# Side-chain variants of a minibinder against an actinomycete cupin

The binder covered a stretch of β-strands and adjoining loops on its target, a cupin from Actinomycetes. The strands offered mostly nonpolar side chains, while the loops carried aspartates and arginines. The binder was a 64-residue miniprotein with an N-terminal helix followed by strands and loops.

Target sequence, possibly one domain of the protein: MFDDSGKADMSALIHLPHRTVTGDLEAAGRRAGADSGDPRLKTLAADSGTDAQVGVWECEPGGWPVVDRPDTETCYIVSGRAKITDDQTGRVVEVGAGDFVVLPPGWTGRWDVVETLRKVYTIF

Starting binder sequence: MYEEIYRYAKRAVQGFVIPGEHIRIEKLEARLIASSPSPVFMADVLFENMDSGEIKLERFIINL

A model of the two together, with the target as the first chain:
């Protein structure tokens, strides 16, 4: 009794051109767990063929805590502005277009989006 | 073999959350249910959506 689900995938290059990264994204509900604002999300996920999440994400102003991340996230900020509070160091870092951010496993802090923010992310 | 099953599970559970949300796998239990013509596993995966706090248990059939 076999089900052919879960076939090994074929690894191929993933390319999101500039016009896709900066273009229209699909509405994806609201950021659950926000403790300020009620921000809506827009997303475009890319199928990496791996267990890493890859895509483009956009969020309206709002804020939320992050507690003990289970993963690493790298993200490049395409547009917008946010404050990231790093509980490990006590720093508040403002991020905007052109910035690269790494949030490691175990990281605790918060995001406060002040201007609708779009990022390209890899989570692994 | 366990690493391949884990990576499959990690990828599969992404379909249960908004893209870009963060997932913690709390438990993964897999057992072989067929070996011919290729190995097939049944995996039960308990995971948390770290953004929403929602916890789910899902079952996957994994053909390696």

All structures and effects described here came from computation, and none was measured experimentally. Each variant carried one edit to the running best, initially the starting binder.

## 1. Tyr8 to Lys

Changing Tyr8 to Lys in the binder's helix was expected to help greatly. Neither side chain made lasting contact with the target, but binder Ala12 and Phe60 now packed against target Phe2, and the backbone of binder Asp51 gained a hydrogen bond to target Arg31. The benefit was therefore probably indirect. Lys8 was carried forward.

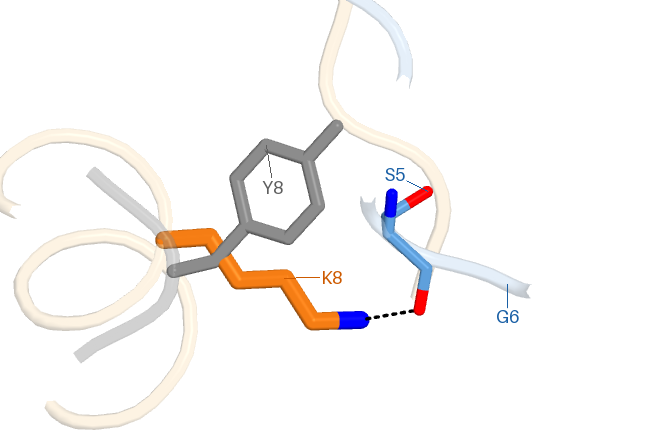
Tyr8 to Lys near target Ser5 and Gly6, with the old side chain in gray, the new one in orange and target residues in blue. In every panel, a dashed line is a polar contact in that particular model; the text follows the consensus of the predictions, so the two can differ.

## 2. His22 to Trp

His22 to Trp, in the loop after the helix, was expected to hurt badly and was dropped. The histidine had hydrogen-bonded to target Arg69 and Glu73 and rested against Ile123. With tryptophan, the binder could not be placed reliably, perhaps because the large, rigid indole did not fit.

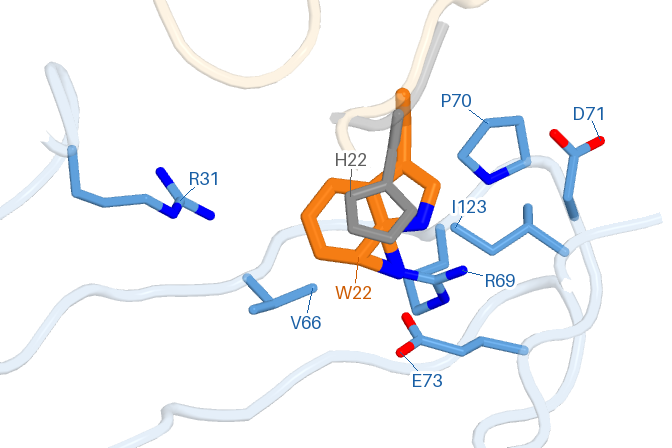
His22 to Trp among target Arg69, Glu73 and Ile123.

## 3. Ile23 to Val

In the first strand, Ile23 to Val was expected to hurt severely, so isoleucine stayed. It had only grazed target Pro70 and Asp71, yet removing a methyl group left the binding mode uncertain. Such marginal contacts did not explain the loss.

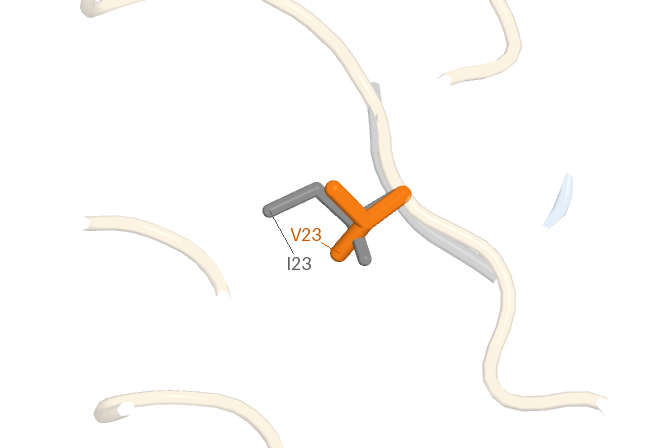
Ile23 to Val, with no target residue near enough to be drawn.

## 4. Ser52 to Tyr

The loop edit Ser52 to Tyr was expected to hurt greatly and was discarded. Serine had lightly brushed target Ala32, and tyrosine yielded no dependable complex. There may have been too little room for an aromatic ring.

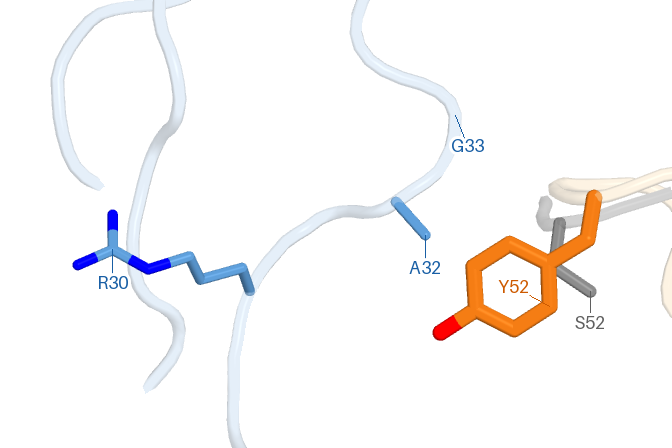
Ser52 to Tyr beside target Arg30, Ala32 and Gly33.

## 5. Ile23 to Leu

Ile23 to Leu was expected to hurt badly, leaving the running best unchanged. Leucine kept the same faint contact with target Pro70 and Asp71. Since valine also fared poorly, isoleucine's exact shape may have supported the binder's own fold next to the interface loop.

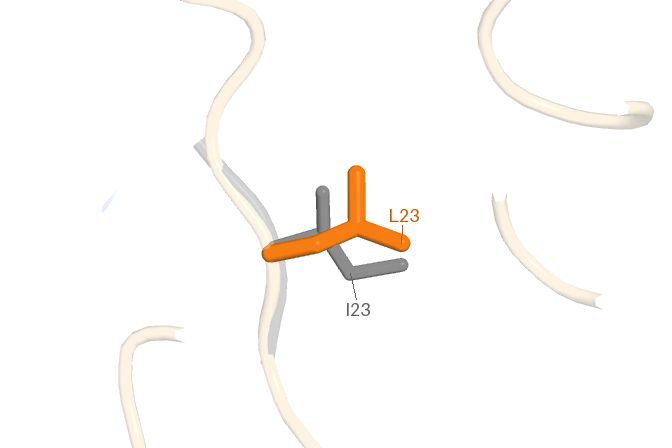
Ile23 to Leu, with no target residue within drawing distance.

## 6. Gly20 to Ile

Gly20 to Ile, in the loop after the helix, was expected to hurt severely and was rejected. The glycine backbone had hydrogen-bonded to target Gln53 and Tyr121, whereas the variant had no well-defined position on the target. A branched side chain plausibly blocked the close approach that glycine allowed.

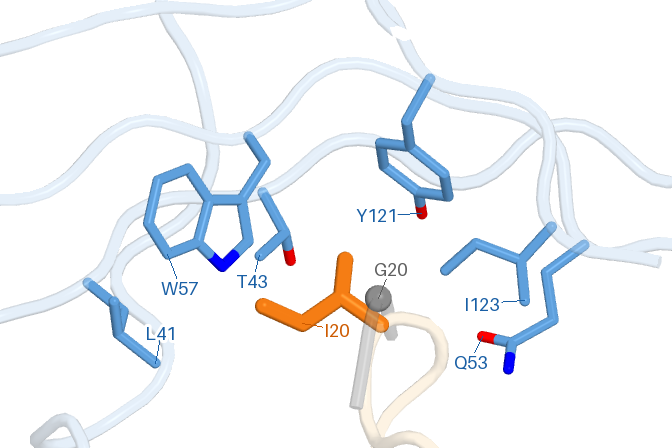
Gly20 to Ile, overlaid on the earlier design's pose, with target Gln53, Trp57 and Tyr121.

## 7. Glu21 to Ile

At the next loop position, Glu21 to Ile was expected to hurt greatly, and glutamate was retained. Its backbone had hydrogen-bonded to target Gln53, but no trustworthy arrangement emerged with isoleucine. Because that bond did not involve the side chain, β-branching may instead have disturbed the loop's conformation.

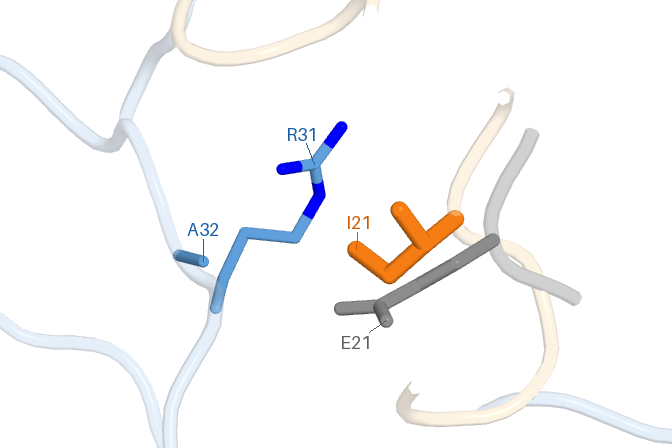
Glu21 to Ile near target Arg31 and Ala32.

## 8. Arg11 to Glu

The helix edit Arg11 to Glu was expected to hurt badly and was not kept. Arginine had formed a salt bridge with target Asp47, hydrogen-bonded to the backbone of target Gly49, and lain against that glycine and target Asp51. The variant could not be positioned with confidence, probably because this acidic loop repelled glutamate.

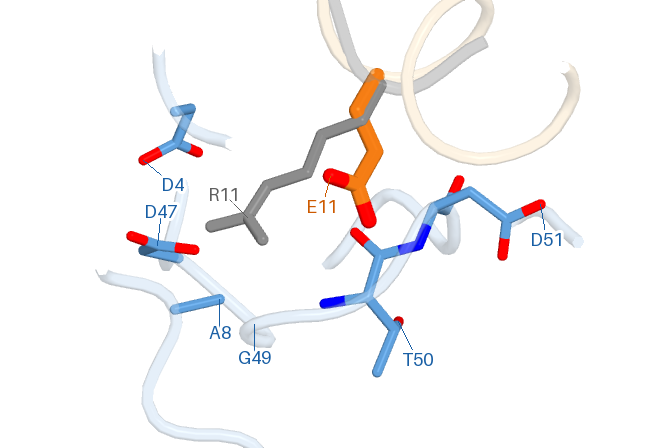
Arg11 to Glu, superposed on the earlier design's pose, with target Asp47, Gly49 and Asp51.

## 9. Ile61 to Leu

Ile61 to Leu, in the third strand, was expected to make little difference, and the running best stood. Isoleucine had only skimmed target Phe2, and leucine made no persistent contact, so there was apparently little to lose.

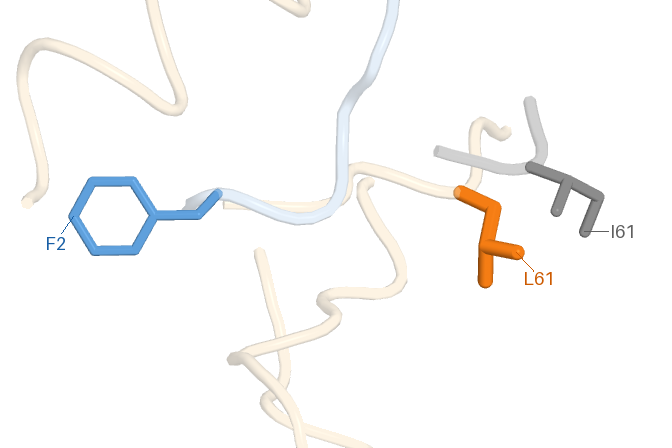
Ile61 to Leu beside target Phe2.

## 10. His22 to Met

His22 to Met was expected to help. This loop position exchanged hydrogen bonds to target Arg69 and Glu73, and contact with Ile123, for packing against target Val66, Arg69 and Pro70. Backbone hydrogen bonds from binder Gly20 to target Tyr121 and from binder Asp51 to target Arg31 also disappeared. Flexible, nonpolar methionine may have fitted where tryptophan could not, well enough to outweigh these losses. Met22 joined Lys8 in the running best.

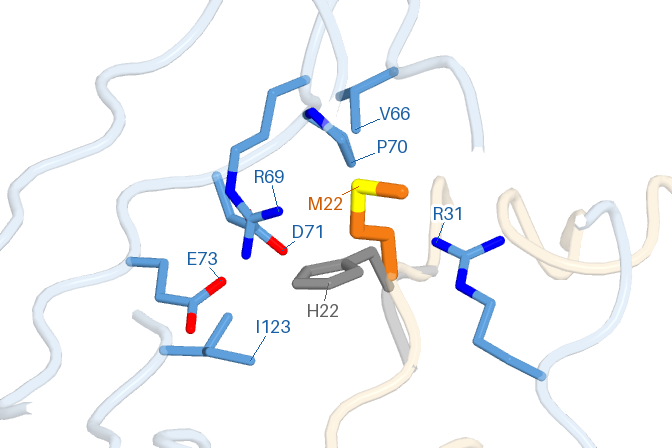
His22 to Met among target Val66, Arg69, Pro70 and Glu73.

## 11. Gln14 to Arg

In the helix, Gln14 to Arg was expected to hurt and was set aside. Glutamine had hydrogen-bonded to the backbone of target Asp51 and leaned on target Gln53. Arginine kept these contacts, packed against that aspartate and added bonds to the target backbone at Thr50 and Ala52. The contacts did not account for the decline, though confining a long, charged side chain may have been costly.

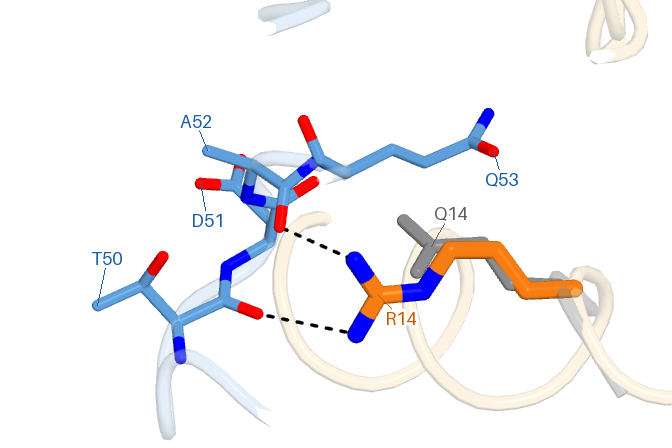
Gln14 to Arg with target Thr50, Asp51, Ala52 and Gln53.

## 12. Pro19 to Asn

Changing Pro19 to Asn was expected to hurt severely, so proline remained. Both residues sat against target Ala45, and asparagine added a hydrogen bond to target Tyr121. Proline's ring may have mattered more, by holding the binder's loop in shape.

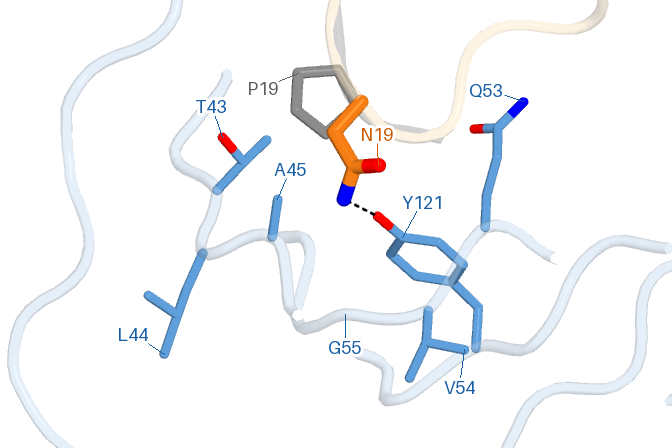
Pro19 to Asn near target Thr43, Ala45 and Tyr121.

## 13. Asn63 to Glu

Asn63 to Glu, in the third strand, was expected neither to help nor to hurt appreciably and was not adopted. Asparagine had hydrogen-bonded to the backbone of target Asp4 and packed against Asp4 and Ser5. Glutamate maintained none of this, and binder Phe60 lost contact with target Phe2, suggesting that these contacts contributed little.

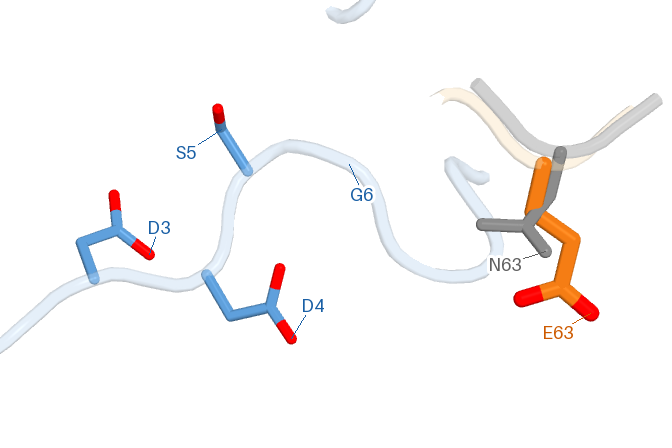
Asn63 to Glu alongside target Asp3, Asp4, Ser5 and Gly6.

## 14. Met50 to His

The loop edit Met50 to His was expected to help. Histidine preserved methionine's packing against target Pro70 and added hydrogen bonds to the target backbone at Val67 and Asp68, although binder Arg11 no longer rested on target Asp51. A ring able both to pack and to hydrogen-bond probably suited this accessible backbone. His50 was carried forward.

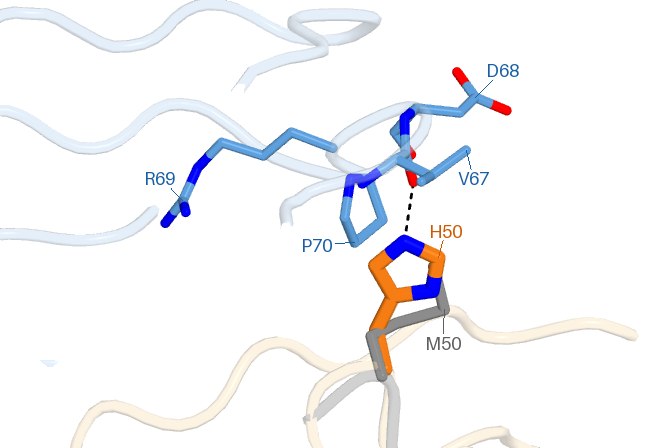
Met50 to His with target Val67, Asp68, Arg69 and Pro70.

## 15. Asp51 to His

In the same binder loop, Asp51 to His was expected to hurt greatly and was dropped. Aspartate had lain against target Arg31 and formed a salt bridge with it. Histidine left the binder's placement unresolved, plausibly because the complementary negative charge was gone.

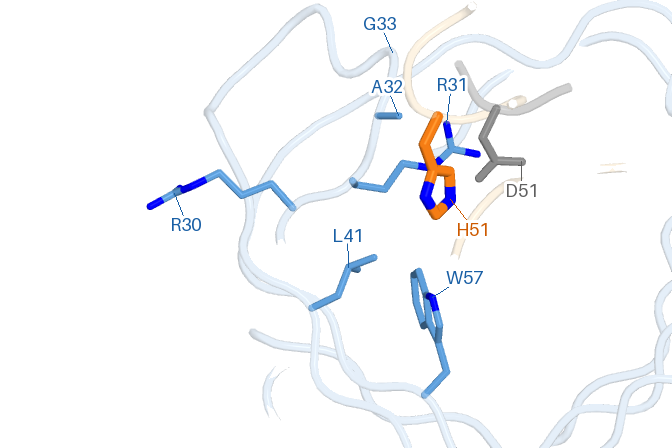
Binder Asp51 to His, laid onto the earlier design's pose, with target Arg30, Arg31 and Ala32.

## 16. Ala12 to Ser

Ala12 to Ser, in the helix, was expected to hurt, and alanine was kept. Its methyl group had packed against target Phe2, whereas serine merely grazed target Asp4. A hydroxyl was probably a poorer partner for the phenyl ring.

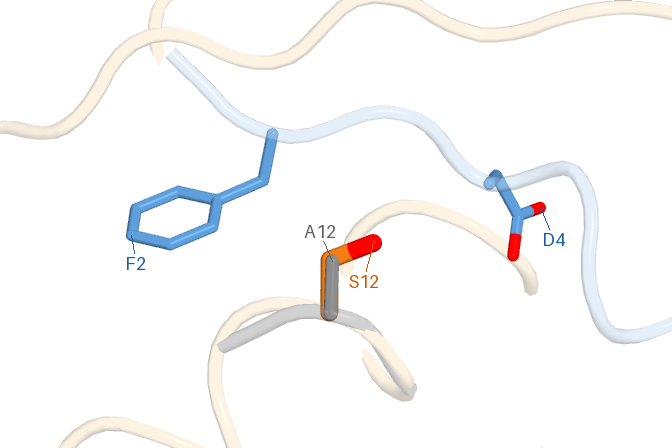
Ala12 to Ser near target Phe2 and Asp4.

## The overall best design

The best design combined Tyr8 to Lys, His22 to Met and Met50 to His. Together these edits were expected to help greatly relative to the start, and the interface was predicted with confidence.

Final binder sequence: MYEEIYRKAKRAVQGFVIPGEMIRIEKLEARLIASSPSPVFMADVLFENHDSGEIKLERFIINL

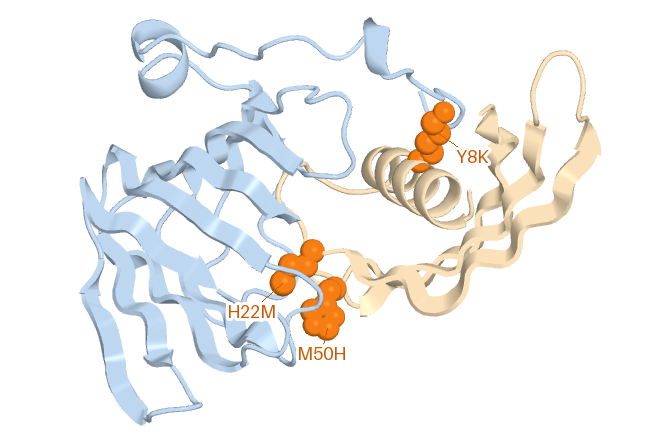
The whole final complex, with the target in pale blue, the binder in pale orange and side chains that differ from the start as orange spheres.

## What the predictions favored

On the binder's helix, the predictions favored positive charge facing the target's acidic loop, with Lys10 paired to target Asp51 and Arg11 to target Asp47. They also preferred glutamine at position 14, small nonpolar Ala12 against target Phe2 and, apparently indirectly, lysine over tyrosine at position 8.

Across the target's strands, the interface relied on the binder's first loop: nonpolar Ile18 and rigid Pro19 for packing, Gly20 and Glu21 for backbone bonds to target Gln53, and flexible, nonpolar Met22. Nearby, binder Arg24 and His50 combined polar bonds to target Asp68 with packing against target Pro70, while binder Asp51 supplied negative charge for target Arg31.

The predictions disfavored reversing the charge at binder position 11 or removing it at 51, large aromatics at 22 or 52, isoleucine at 20 or 21, asparagine in place of Pro19, and even conservative replacements of Ile23. Extra hydrogen bonds were no guarantee of improvement, and the edits tried at positions 61 and 63 made little difference.